Swapping side chains on a minibinder

The target is a predicted heme/steroid binding protein from Algoriphagus, or possibly one domain of it.

Target sequence: MMKVYSKQQLALRNGQDKPEIWVAFQGVIYDVTQSRMWRNGKHYEHWAGQDLTEEFADAPHNTRVFEKFKAIGQLG

Starting binder: MEREFRVLEELRDAFRELGTPRALKLARIAQRALRQLRELAEGLPDEIIRRQLARNLEMFADALERLPGSDSPRAREVRAAAEEIVREHQQ

The two are predicted to dock like this:
């Protein structure tokens, strides 16, 4: 059973407004703080701290990118 | 914050006008950022929203500059507007 976070709570975890770097995908929030791909809260044209389901749904190989990260909670 | 949102909309529209697959992907990403930031503006301090807008404007302006065919006078005007906002928020 995981905690539920609001979009506003998630939006601060972008490595810049707060030091944590979190990303939501398919309703689940993942901690990507230690990821080299998300350094400085950014991955290509995508900022952390948001729901990126639509952005990654178009690239089938990207759906596995979050399997290795710790699930923090759910996006409410 | 209407000016910052308007410039982001103009960047989105510039990507749509280019019409290449890469530009259309960037337009979709910009449109989602607009939607997200407008929703967040109802629940976060304006300072945070302005900072996140500025970061988005910088990112999309850089992306537009790197696209082939993006050297029109209008594209340059939109990039310049975005860069001005970015400079204002680097204080």
């Amino acid at each position: 059973m995981m905690k539920v976070y609001s979009k506003q709570q998630l939006a601060l975890r972008n490595g810049q407004d707060k030091p944590e770097i979190w990303v939501a995908f398919q309703g689940v929030i993942y901690d990507v703080t230690q990821s080299r791909m998300w350094r400085n809260g950014k991955h290509y044209e995508h900022w952390a701290g948001q729901d990126l389901t639509e952005e990654f749904a178009d690239a089938p190989h990207n759906t596995r990118v979050f399997e290795k990260f710790k699930a923090i909670g759910q996006l409410g | 914050m209407e000016r910052e949102f308007r410039v982001l909309e103009e960047l989105r529209d510039a990507f749509r006008e280019l019409g290449t697959p890469r530009a259309l992907k960037l337009a979709r990403i910009a449109q989602r950022a607009l939607r997200q930031l407008r929703e967040l503006a109802e629940g976060l301090p304006d300072e945070i929203i302005r900072r996140q807008l500025a970061r988005n404007l910088e990112m999309f302006a850089d992306a537009l500059e790197r696209l082939p065919g993006s050297d029109s006078p209008r594209a340059r005007e939109v990039r310049a507007a975005a860069e001005e906002i970015v400079r204002e928020h680097q204080q």

All structures and binding effects here are computed rather than measured, and they could be mistaken.

1. Q: What does I48A do in the binder's third helix? A: The mutant is a poorer predicted binder than its parent, the starting design. Ile48 rests against the target's Leu12, whereas alanine makes no lasting contact. A small hydrophobic patch is probably left uncovered, and isoleucine stays.

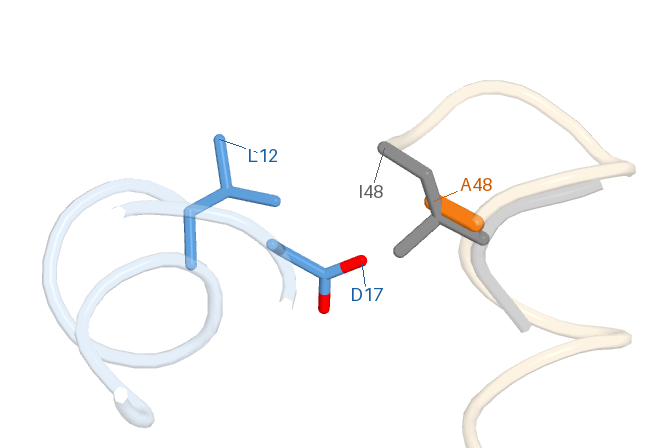
The I48A swap beside the target's Leu12 and Asp17, with the old side chain gray, the new one orange and target residues blue. The close-ups each come from a single predicted structure, whose polar contacts are dashed; the description keeps to bonds found in a majority of the models.

2. Q: How does L40K fare in the second helix? A: It is predicted to be very harmful and is dropped. Leu40 nestles against the target's Lys7, Gln8 and Ala11, but with lysine the complex cannot be modelled with confidence. Placing a positive charge in this snug site, next to Lys7, is a plausible cause.

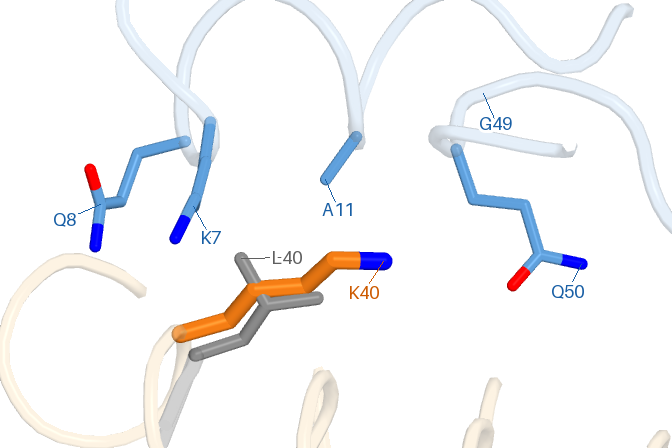
L40K with the target's Lys7, Gln8, Ala11, Gly49 and Gln50.

3. Q: Does V78A, in the fourth helix, make a difference? A: The swap is predicted to be harmless. Neither valine nor alanine keeps contact with the target, so the interface has little to lose. With nothing gained, the parent stands.

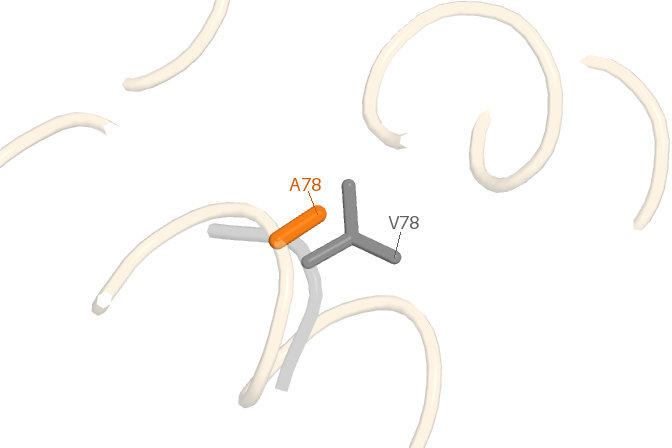
V78A, with no target residue near enough to draw.

4. Q: What about R35S, back in the second helix? A: Predicted binding is about the same. Arg35 only grazes the target's Glu54, and serine has no steady partner. That glancing contact seems to contribute little, and the parent is unchanged.

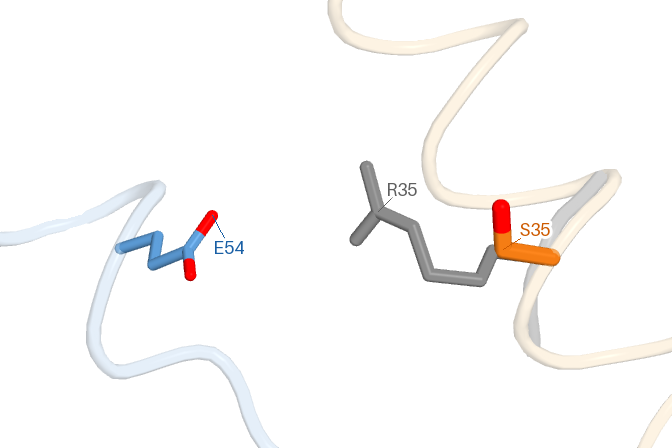
R35S near the target's Glu54.

5. Q: What follows from R32Y, one turn earlier? A: This mutant is a poorer predicted binder. Arg32 lies against the target's Glu54 and Glu55 and forms salt bridges with them. Tyrosine keeps the packing without the charge pairing, while the binder's Arg28 picks up Glu55. The rigid ring may suit this acidic surface less well than a flexible arginine, which is retained.

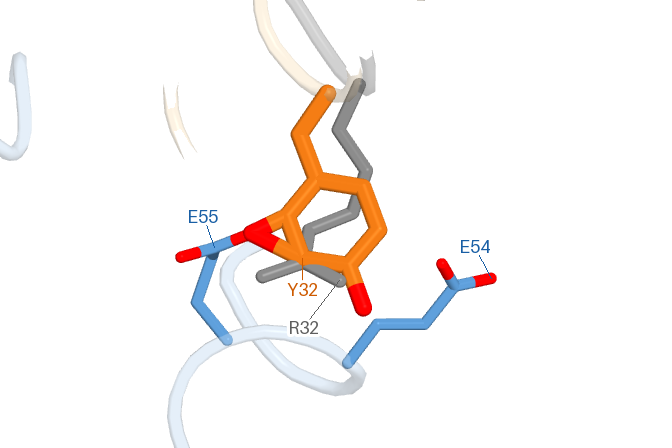
R32Y with the target's Glu54 and Glu55.

6. Q: How does the third helix take A63R? A: The result is a better predicted binder and becomes the parent. Alanine makes no steady contact, but arginine lies along the target's Glu45 and forms a salt bridge with it. The added reach apparently outweighs both the like charge of the target's nearby Lys42 and the loss of the bridge from the binder's Arg55 to the target's Asp17.

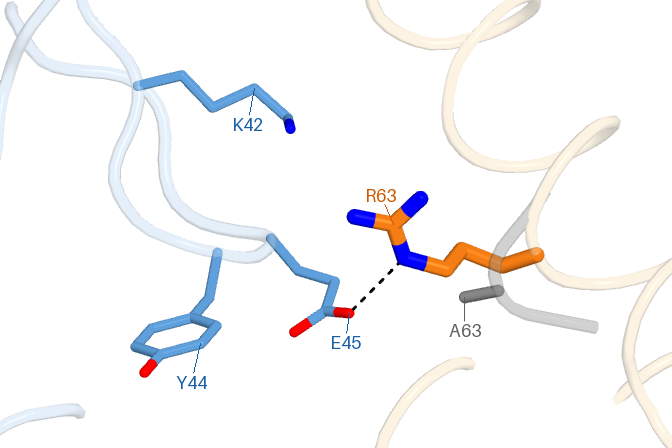
A63R with the target's Lys42, Tyr44 and Glu45.

7. Q: What happens when R32Y is combined with R63H? A: Together they are predicted to be very harmful, and neither is kept. Tyr32 gives up the target's Glu54 and Glu55 for a hydrogen bond to its Asp51 backbone. His63 still leans on the target's Glu45, but the salt bridge passes to the binder's Lys25, and the binder's Gln36 leaves the target's Gln50. R32Y already hurts alone in an earlier parent, so histidine's share is uncertain.

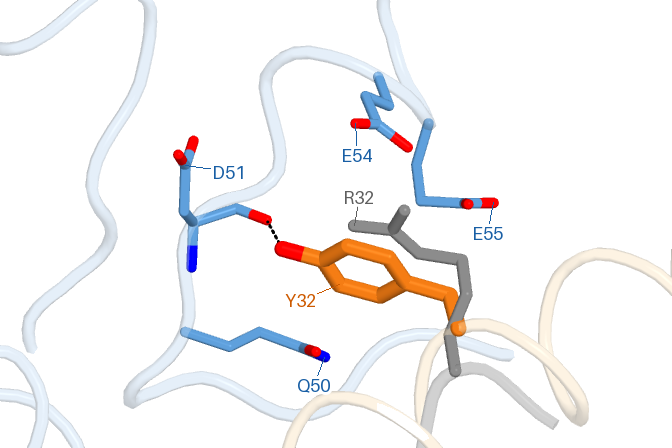
R32Y with the target's Gln50, Asp51, Glu54 and Glu55.

8. Q: And R22Y in the second helix with I48Y in the third? A: The mutant is a poorer predicted binder and is set aside. Tyr22 offers the target's Glu45 a hydrogen bond in place of a salt bridge. Tyr48 spreads over the target's Ala11, Leu12 and Asp17 and bonds to the Ala11 backbone. Meanwhile the binder's Gln52 loses its hydrogen bonds to Ala11 and Asp17, and its Arg63 stops packing against Glu45. Tyr48 may be displacing Gln52, though either swap could be responsible for the decline.

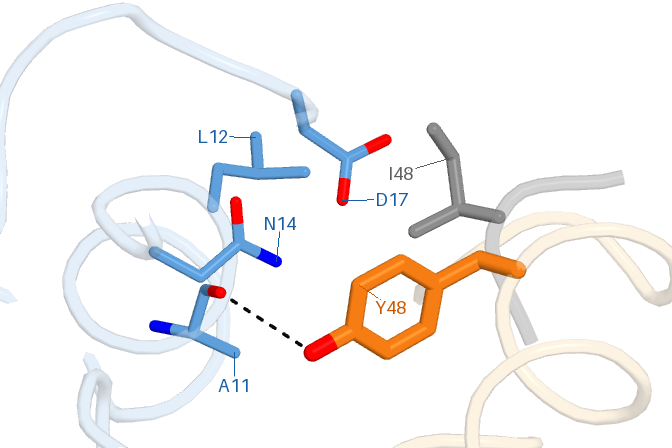
I48Y with the target's Ala11, Leu12, Asn14 and Asp17.

9. Q: Where do E39R in the second helix and M59G in the third lead? A: To a much poorer predicted binder, so the parent stays. Glu39 pairs with the target's Lys7, while arginine merely brushes its Gln8. Met59 covers the target's Lys42 and Glu45, while glycine hardly reaches Lys42. The binder's Arg55 regains its bridge to Asp17, but its Arg63 no longer packs against Glu45. Charge reversal, lost packing and glycine's tendency to loosen helices could all contribute.

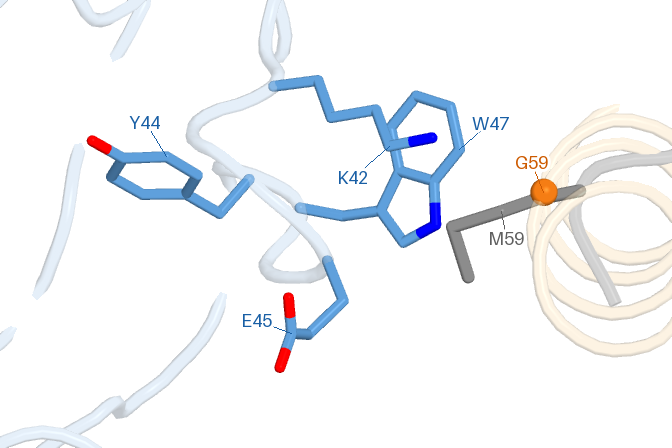
M59G with the target's Lys42, Tyr44, Glu45 and Trp47.

10. Q: What is the effect of R79A in the fourth helix? A: It is predicted to be neutral and is not carried forward. Neither side chain engages the target, which probably explains why removing a charge here matters so little.

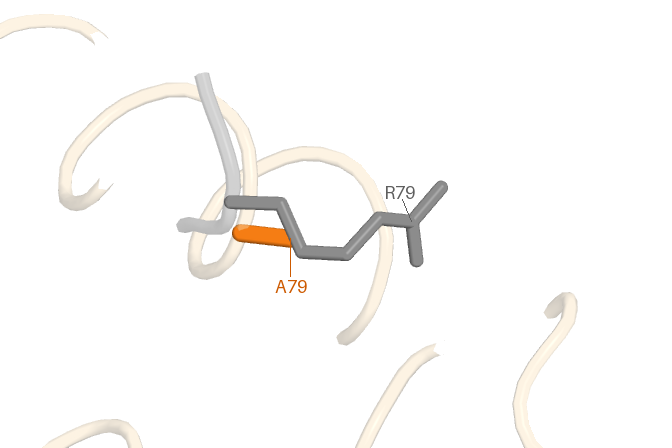
R79A, with no target residue within drawing range.

11. Q: How does E39N do alongside L44Y, in the loop after the second helix? A: The pair is predicted to be very harmful and is discarded. Asn39 loses the salt bridge to the target's Lys7. Leu44 sits against the target's Gln8 and Leu12; tyrosine shifts onto Lys7, Gln8 and Ala11, hydrogen bonding to the Lys7 and Gln8 backbone. The binder's Arg55 also recovers its bridge to Asp17. These gains seem not to repay the lost charge pair and Leu12 contact, whose costs cannot be separated.

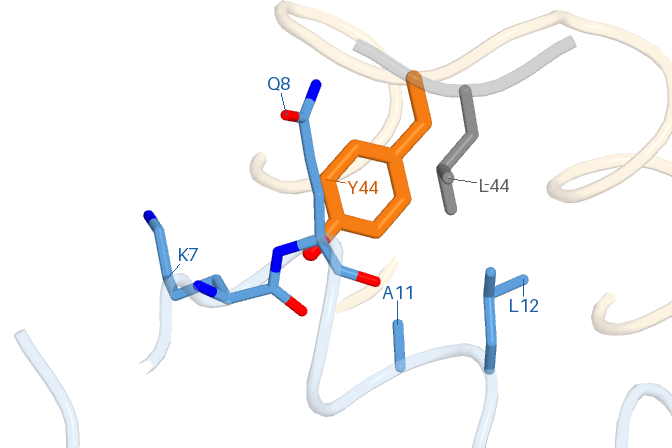
L44Y with the target's Lys7, Gln8, Ala11 and Leu12.

12. Q: What comes of R55G in the third helix? A: A poorer predicted binder results, and arginine remains. Arg55 hydrogen bonds to the target's Gln16 and lies against both Gln16 and Trp47. Glycine retains only a faint touch on Trp47, so it probably costs polar and packing interactions alike, and it may also weaken the helix.

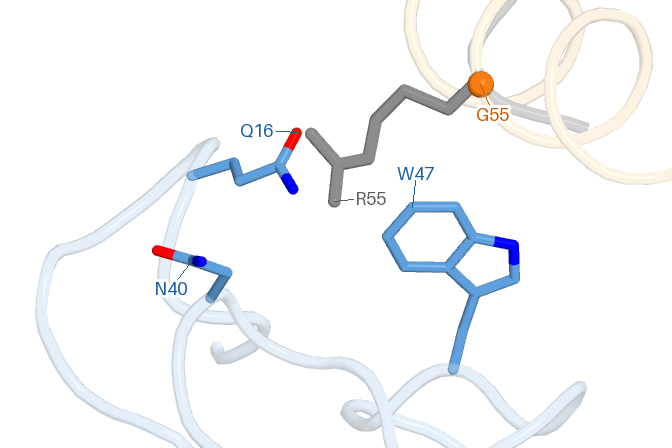
R55G with the target's Gln16, Asn40 and Trp47.

13. Q: What does the loop make of L44A? A: The swap is predicted to be harmful and is not kept. Where leucine covers the target's Gln8 and Leu12, alanine scarcely reaches Gln8, and the binder's Arg55 loses its hydrogen bond to the target's Gln16. As with the swap at position 48 in the first mutant, leaving Leu12 less covered is a likely cost.

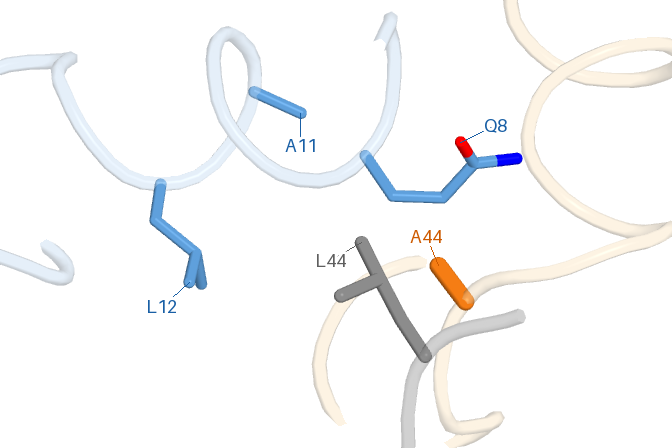
L44A with the target's Gln8, Ala11 and Leu12.

14. Q: What about E39D together with Q90N, near the binder's C terminus? A: This mutant is a better predicted binder and takes over as the parent. Asp39 preserves the salt bridge to the target's Lys7 and now packs against it too, although the binder's Arg32 stops packing against the target's Glu54. Position 90 makes no steady contact before or after. A closer fit by the shorter acid is a reasonable guess, but neither swap is tested alone.

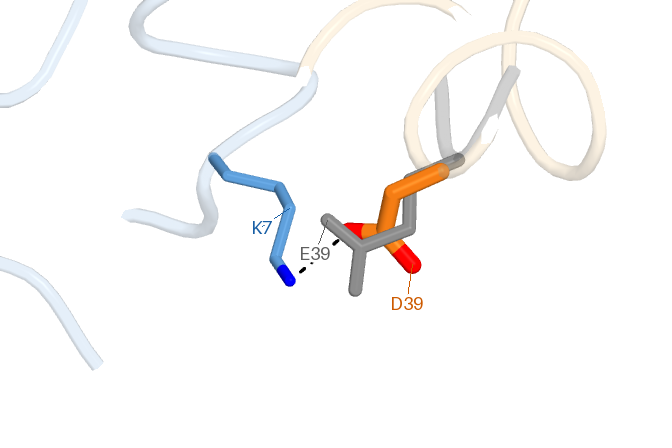
E39D beside the target's Lys7.

15. Q: How does R32I compare with this parent? A: It is predicted to be harmless, though no improvement, so arginine stays. Arg32 bridges to the target's Glu54 and Glu55 and hydrogen bonds to its Asp51 backbone; isoleucine simply packs against the glutamates. The binder's Arg28 gains a hydrogen bond to the target's Glu54 backbone and a salt bridge to its Asp58, and the binder's Ile29 meets Glu55. These may compensate. Lost charge alone therefore seems insufficient to explain the earlier tyrosine result.

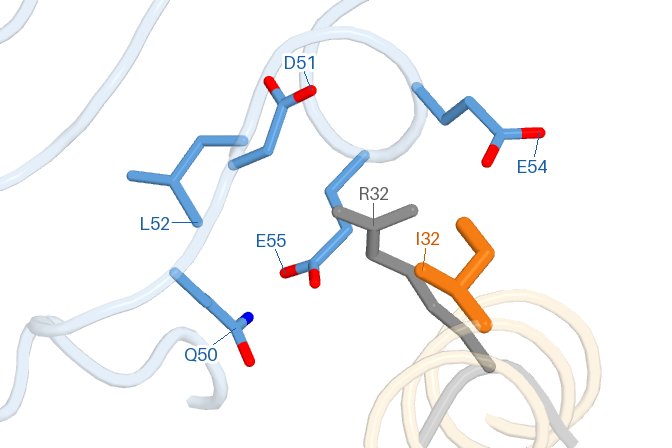
R32I with the target's Gln50, Asp51, Leu52, Glu54 and Glu55.

16. Q: What does Q36R do in the second helix? A: The swap is predicted to be helpful, and the mutant becomes the parent. Gln36 only skims the target's Gln50 and Asp51. Arginine settles against Gln50 and hydrogen bonds to the target's Gly49 backbone. Its longer side chain, tipped with hydrogen bond donors, seems well suited to reaching this loop.

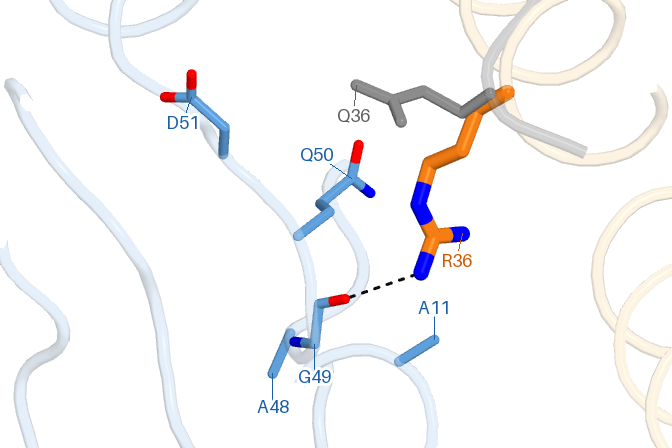
Q36R with the target's Ala11, Ala48, Gly49, Gln50 and Asp51.

17. Q: What happens with R63Y in the third helix? A: Predicted binding is essentially unchanged, and the parent is retained. Tyrosine still packs against the target's Glu45, giving up the salt bridge but avoiding the like charge of the target's Lys42. The binder's Lys25 pairs with Glu45 instead. This suggests that position 63 needs reach more than its own charge when another residue can supply one.

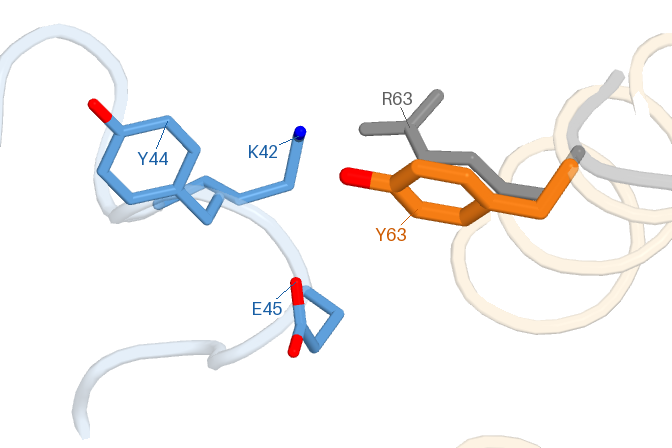
R63Y with the target's Lys42, Tyr44 and Glu45.

The best design overall is the sixteenth mutant, carrying Q36R, E39D, A63R and Q90N. It is a far better predicted binder than the starting design, and its interface is modelled with confidence.

Final binder: MEREFRVLEELRDAFRELGTPRALKLARIAQRALRRLRDLAEGLPDEIIRRQLARNLEMFADRLERLPGSDSPRAREVRAAAEEIVREHNQ

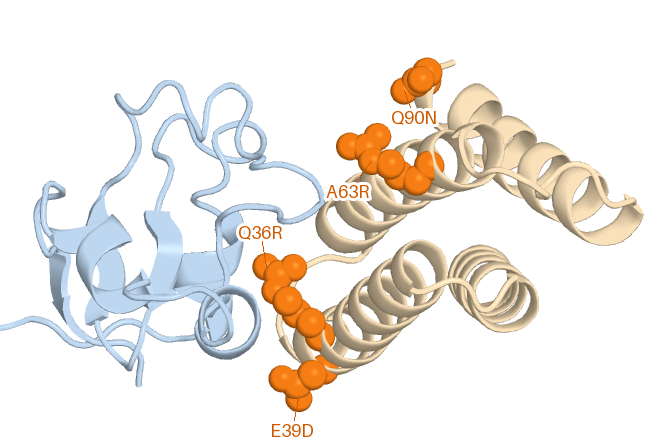
The whole final complex, with the target pale blue, the binder pale orange and side chains that differ from the start as orange spheres.

So what does this target want? The predictions favor medium-sized hydrophobic side chains at the binder's Leu40, Leu44 and Ile48, covering the target's helix from Lys7 to Leu12. Beside them they favor an acid at position 39 to meet the target's Lys7, with aspartate in the best design.

Along the target's loops, they favor long side chains that both pack and make polar contacts: the binder's Arg36 at Gly49 and Gln50, its Arg55 at Gln16 and Trp47, and its Arg63 at Glu45, where tyrosine does about as well. Arginine or isoleucine at position 32 suits the target's Glu54 and Glu55. The final model also uses the binder's Arg22 and Met59 around the target's Glu45, and its Arg51 and Gln52 at the target's Asp17, though no mutant tests these individually.

The predictions disfavor lysine at binder position 40, alanine at 44 or 48, glycine at 55 and tyrosine at 32. Removing the acid at 39 also looks risky, although it is only tried alongside other swaps. Positions 35, 78 and 79, with little or no target contact, tolerate the smaller side chains tried but gain nothing from them.